Mutating a minibinder against a Nonomuraea dietziae GNAT superfamily N-acetyltransferase

Target sequence: MHIQNLSARPDLLEPALRLGDIGSEFMQHDPVAILTRARRLAERWPEFFLVVLDGDVPVARAVSVPLAFPTPEREHLPDHGWDGAIIWAVEDALDGRAPTALSALDVQVAADRRGAGIAAVALNGLREQARASGLDRLVVPPPDGQDPPPHAVHGGVPLQAA

Starting binder, an 88-residue minibinder: GFIETDDTVTLKDGTVLPAHATFELNDDGTVDALLIKFIDENGEERRILFIKEEDGNFFYDMNYIDVDPAPLLYKYLKELADQGKIKL

Predicted starting complex, target first:
């Protein structure tokens, strides 16, 4: 098995997005949200979207974002799971703030390949990519379902026609 | 590419405050992300972040409750588009 990123292999985006969509009814709600954001992340940081290959076959994906952590105002990982990490990563980019860590967002293994240690291969790939990019740690935000921060407000805004 | 501009935010009570905005653009000239920063009426730093999603809608996150994010986004997008600085 070997690892590629979407900077080297942009053609792997669509095969990788189809990994891990086989599951319970609960996961159907999450896969749509992941697809909406993962393509945007792949465009912004293709080097931090990894695909584990067995020969020519994609068997896992690992999606991550670069952000500044820890900082005086970021003593703990964000409470909103990967939404919080994405918010920090994009805010840091627009602020011109240098990232210091890589935040893992999503690791999915093909349903017929689970339990074979491939998730660990994917996570080790993220550690190696972080090191190669000058980031000295890999972090994992807590899952969704925690209470939101007291003063954070978020939601969606429809784009009106121009 | 990035665009920076100084503009305003209008609070729900009608108060107008100065704000700084940074736009990240896609290669086609459309906005990918927008960060608006301002000092509120109490002297506290506030921010409103908009991130464009693939469906064309924006996700927002803000640490301030006295601004309506939708009219604010539409104002900023319209102003920059009218100036020819972005594409809608």

The site on this acetyltransferase included a helical face bearing Ile87, Val90, Glu91, Leu94 and Asp95, a basic patch around Arg37, Arg40 and Arg44, and a loop running through Val153 to Val157. The starting binder laid its β-sheet against the helical face, met the arginines with acidic side chains, and paired its fifth strand with the loop through backbone hydrogen bonds. All structures and outcomes here are a structural model's predictions, plausible but untested by experiment. The starting design was the first baseline, and all mutations were in the binder.

1. The predicted outcome of L35M with F50T was a large loss of target engagement. Binder Leu35 had rested against target Glu91 and Leu94, while binder Phe50 only grazed target Val157. The variant could not be placed reliably. A more flexible side chain at 35 or the lost aromatic bulk at 50 could have been responsible.

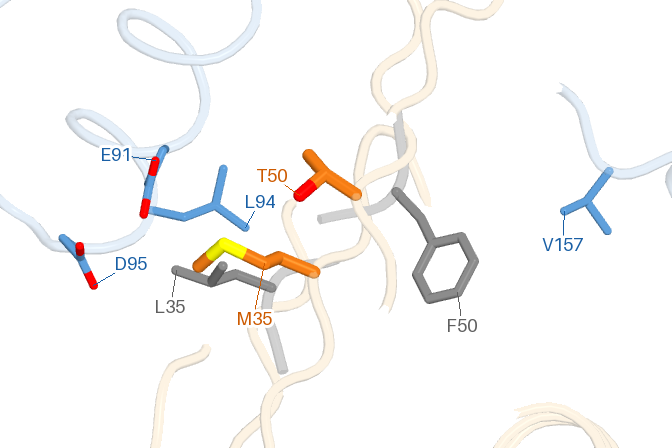
L35M and F50T on the earlier pose near target Glu91, Leu94 and Val157, with old side chains gray, new ones orange and target residues blue. Here and below, any dashes link polar atoms that lie close in one sampled model; the text goes by what most predictions agree on, which may be fewer bonds.

2. When N57L and M62F were modeled, the complex was destabilized. Binder Asn57 had hydrogen-bonded to the backbone of target Leu159, which a leucine side chain cannot do. Binder Phe62 lay against target Ile87, without the backbone pairing that Met62 had made with target Val153. A new salt bridge from binder Arg47 to target Asp95 apparently did not offset the weaker hold on the loop.

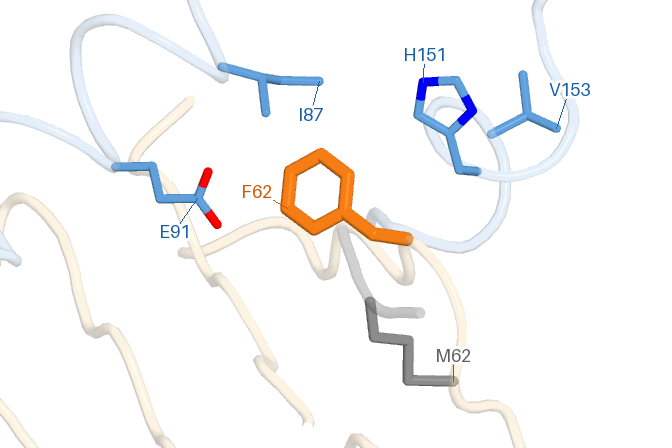
M62F with target Ile87, Glu91, His151 and Val153.

3. Carrying F58V, the modeled complex appeared far less stable than the baseline. Binder Phe58 had paired with target Val157 through its backbone, and the variant had no dependable binding position. Valine can make the same backbone bond, so the ring probably mattered indirectly, perhaps by supporting the fifth strand.

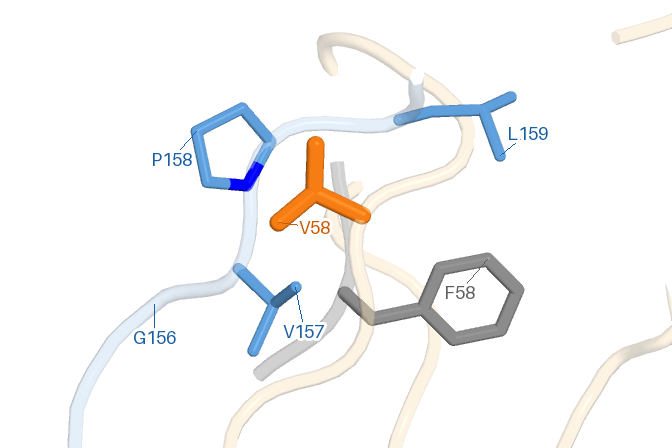
F58V on the earlier pose, beside target Gly156 to Leu159.

4. L49N with A70I left the binder's predicted hold much looser. Binder Leu49 had touched target Ile87, and binder Ala70 target Val157, but the variant's placement was uncertain. An amide suits a hydrophobic patch poorly, and isoleucine may have crowded a space that fitted alanine; the trial did not separate these effects.

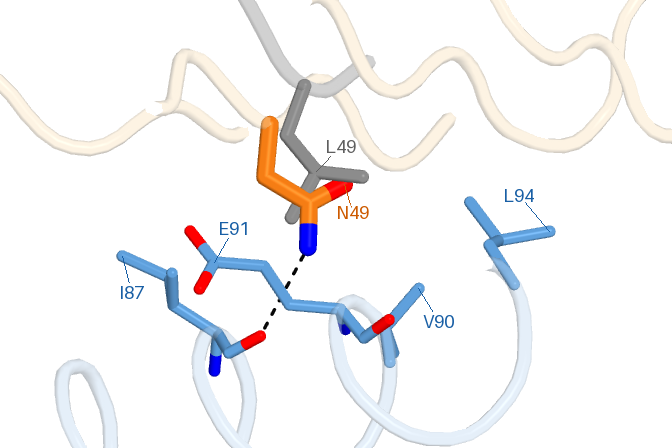
L49N with target Ile87, Val90, Glu91 and Leu94.

5. On this prediction, G56T would make binding much weaker. Binder Gly56 had only brushed target Leu159, so its contacts hardly explain why no clear complex emerged. The start of the fifth strand may need a backbone conformation that glycine allows and threonine resists.

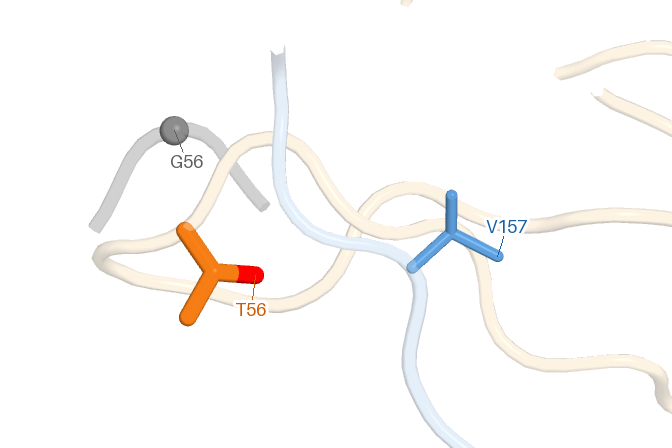
G56T on the earlier pose, near target Val157.

6. With K37A and I51L, the modeled complex seemed far more loosely bound, its arrangement unresolved. Alanine removed binder Lys37's salt bridge to target Asp95. Leucine reshaped binder Ile51, which had sat against target Val90, and gave up the β-branching that suits a strand. Either could have contributed.

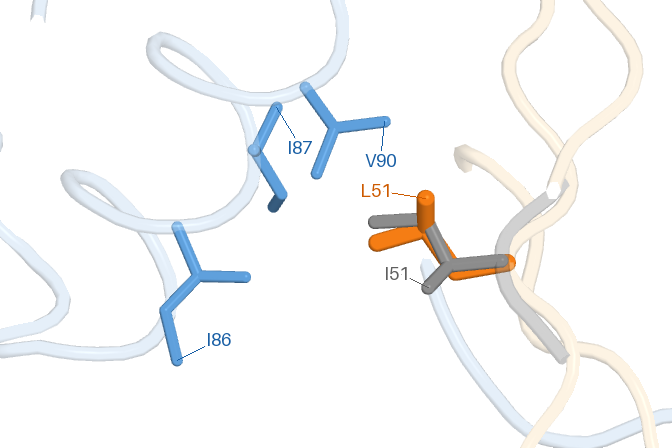
I51L on the earlier pose, facing target Ile86, Ile87 and Val90.

7. For E53D, the predicted outcome was better engagement. The shorter acid lost binder Glu53's salt bridge to target Arg37 and made no lasting contact itself, but binder Asp32 took up that arginine. Binder Leu35 gained contact with target Asp95, and binder Leu49 with target Glu91. Releasing the arginine may have let the sheet settle more closely. E53D entered the baseline.

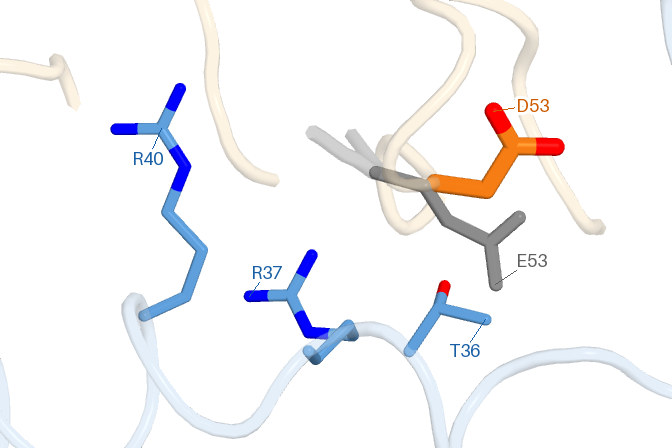
E53D with target Thr36, Arg37 and Arg40.

8. Modeling F58V with Y64K greatly destabilized the complex, leaving no trustworthy placement. In this baseline, binder Phe58 touched target Leu159 as well as pairing with target Val157. Binder Tyr64 had no persistent target contact, and F58V was the likelier cause, given trial 3.

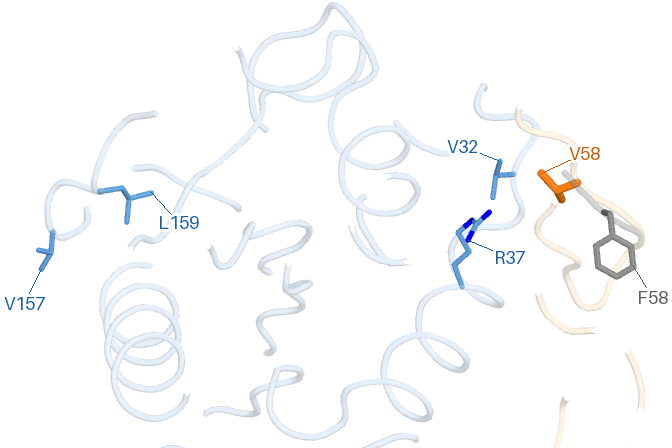
F58V with target Val32, Arg37, Val157 and Leu159.

9. With F58V alone, the predicted complex appeared far less stable than the baseline. Again the binder found no convincing position once the ring beside target Leu159 was gone. Y64K was therefore not needed to explain the preceding result.

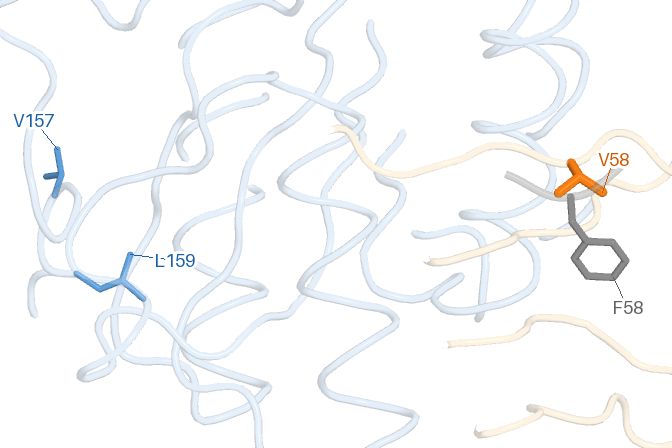
F58V beside target Val157 and Leu159.

10. L34A with E54H left the predicted hold tighter. Binder position 34 only skimmed target Leu94, before and after. Binder Glu54 had touched target Thr36, whereas His54 lay against target Ile34 and Arg37 and hydrogen-bonded to the Ile34 backbone through both its main chain and side chain. This anchor plausibly outweighed the contacts that binder Glu24 and Ala33 lost with target Leu94, although neither mutation was tested alone. Both were carried forward.

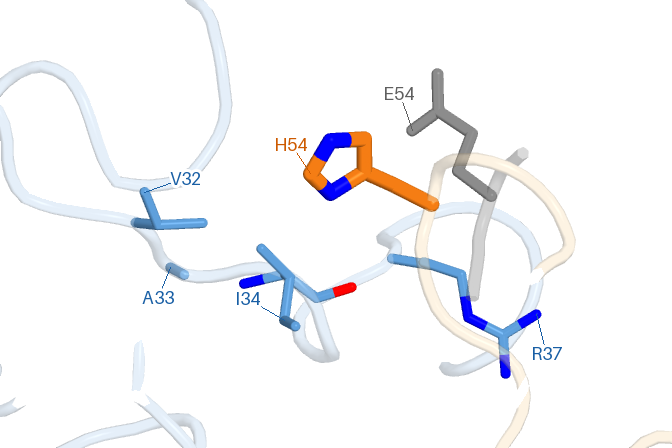
E54H with target Val32, Ala33, Ile34 and Arg37, the old binder laid onto the new pose.

11. F58Y with D61Y was predicted to weaken binding. Binder Phe58 by now only grazed target Gly155 and Gly156, and Tyr58 restored the backbone pairing with target Val157. Binder Tyr61 kept Asp61's contact with target Ile87 and added Ala152. However, binder Asp32 and Lys52 lost their bonds to target Arg37, and binder Ile51 left target Ile87, suggesting that gains along the loop came at the central interface's expense.

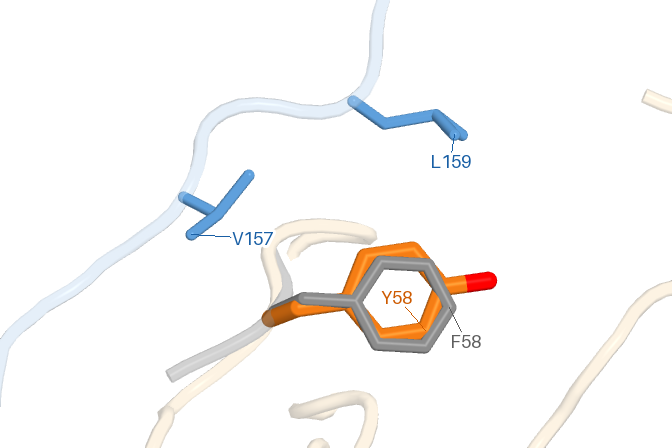
F58Y beside target Val157 and Leu159, the old binder laid onto the new pose.

12. With F59L, the modeled complex seemed much more loosely bound. Binder Phe59 had nestled against target Leu35 and Ile87, while the smaller leucine kept no stable contact. The binder shifted, and its Asp32, Lys52 and His54 lost their contacts with target Arg37. Hydrophobicity alone was evidently insufficient without the ring's reach.

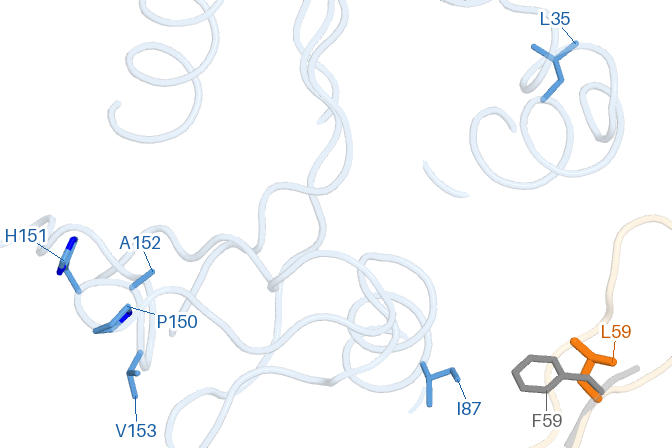
F59L with target Leu35, Ile87 and Pro150 to Val153.

13. The computed outcome of F59Q was a large loss. The polar glutamine left target Leu35 and Ile87 and merely brushed Gly155 and Gly156. Binder Asp61 gained a hydrogen bond to target His154, but the salt bridges from binder Glu24 to target Arg40 and binder Asp32 to target Arg37 disappeared. The ring again seemed to position more than its own neighborhood.

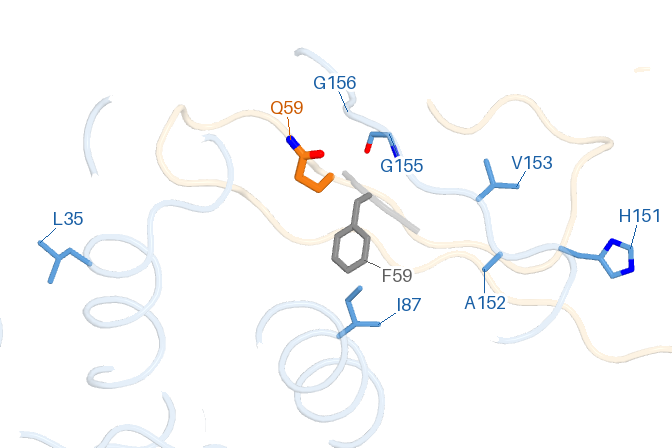
F59Q with target Leu35, Ile87, Gly155 and Gly156.

14. When F59Q and Y74K were modeled together, the complex was strongly destabilized. Binder Gln59 again missed target Leu35 and Ile87, and binder Lys74 lost Tyr74's light touch on target Leu159. F59Q alone had caused a large loss, so this said little about Y74K except that it offered no rescue.

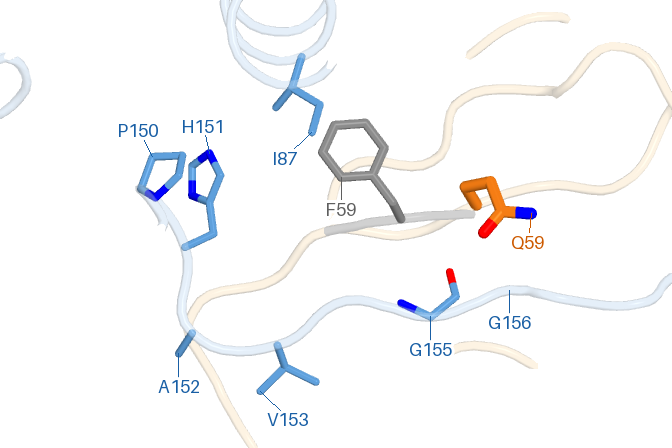
F59Q with target Ile87, Val153, Gly155 and Gly156.

15. Carrying F58V and F59Q, the predicted complex appeared far less stable than the baseline and had no well-defined geometry. The fifth strand lost adjacent aromatic rings, including the one against target Leu35 and Ile87. Each mutation had already been damaging alone.

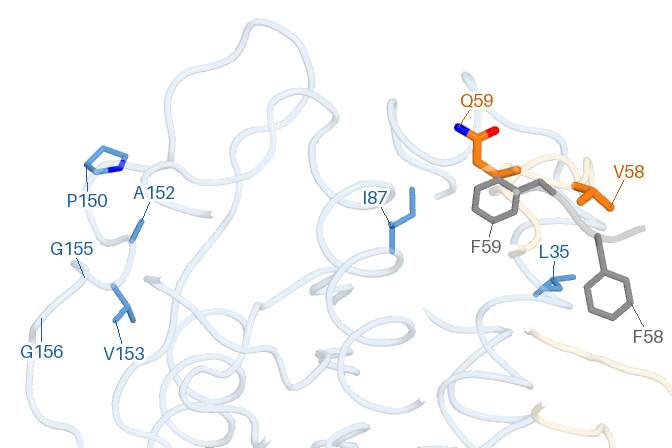
F58V and F59Q with target Leu35, Ile87, Gly155 and Gly156.

16. D61Y with N63D left the computed hold much looser. Binder Tyr61 still met target Ile87, and binder Asp63 grazed target His151, where Asn63 had made no regular contact. Farther away, binder Glu24 lost target Arg40, and binder Asp32 and Lys52 lost target Arg37. The resemblance to trial 11 suggested, without proving, that a bulky residue at 61 disturbed the binder's seating.

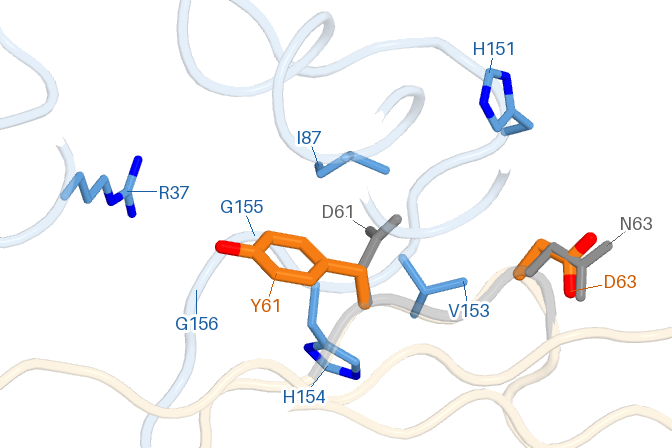
D61Y and N63D near target Ile87, His151 and Val153, the old binder laid onto the new pose.

17. On the current baseline, F58V was predicted to make binding much weaker. Binder Phe58 had only fleeting contact with target Gly155 and Gly156, yet the variant could not be positioned with any certainty. Direct contacts did not explain this, which strengthened the inference that the ring supported the binder's own structure.

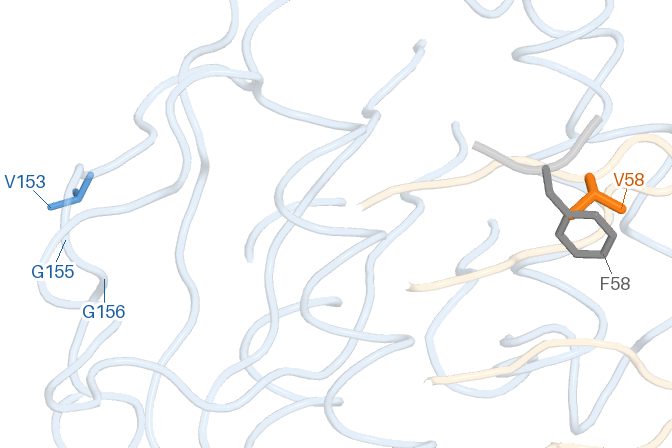
F58V near target Val153, Gly155 and Gly156.

18. With D61Y and Y74K, the modeled complex seemed more loosely bound. Binder Tyr61 contacted target Ile87 and Ala152, while binder Lys74, like Tyr74, only skirted the target around Leu159. Binder Phe59 lost target Ile87, perhaps displaced by the new ring, though neither mutation was isolated.

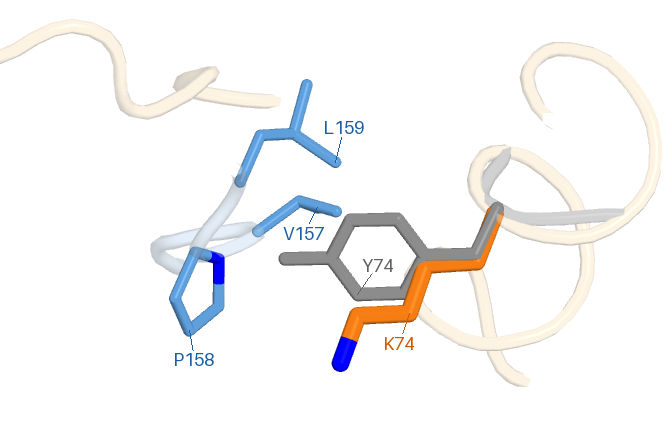
Y74K near target Val157, Pro158 and Leu159, the old binder laid onto the new pose.

The best design came from trial 10 and carried L34A, E53D and E54H. It had a confidently modeled interface and was predicted to bind far better than the starting design.

Final sequence: GFIETDDTVTLKDGTVLPAHATFELNDDGTVDAALIKFIDENGEERRILFIKDHDGNFFYDMNYIDVDPAPLLYKYLKELADQGKIKL

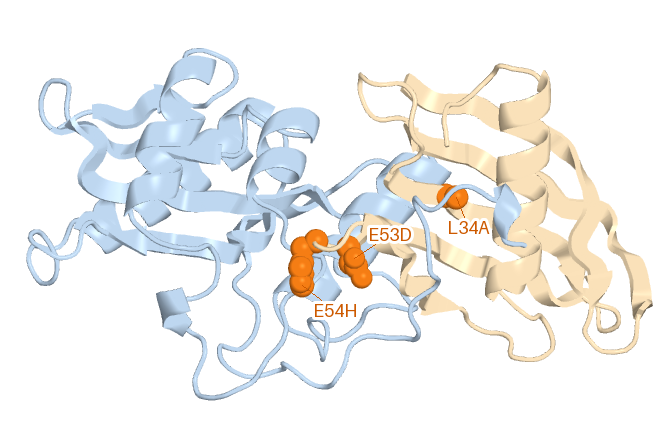
The final complex, with the target pale blue, the binder pale orange and side chains that differ from the start as orange spheres.

For this target, the predictions favored a hydrophobic sheet face edged with complementary charges. Binder Phe59 supplied an aromatic ring against target Leu35 and Ile87 that neither leucine nor glutamine could replace. Binder Leu35, Leu49 and Ile51 covered the helical face from target Ile87 to Leu94, although they were mutated only in pairs with other positions. Acidic binder Glu24 and Asp32 met the target's Arg37, Arg40 and Arg44 patch, while basic binder Lys37 and Arg47 met target Asp95 and Glu91, respectively. The model also preferred the shorter aspartate at binder position 53 and, alongside Ala34, a histidine at 54 bonded to the backbone of target Ile34.

The predictions favored keeping binder Gly56 and Phe58 despite their sparse target contacts. They argued against valine at 58, smaller or polar residues at 59 and, less certainly, tyrosine at 61. New contacts along the target's Val153 to Val157 loop did not pay when the hold on target Arg37 or Ile87 slipped.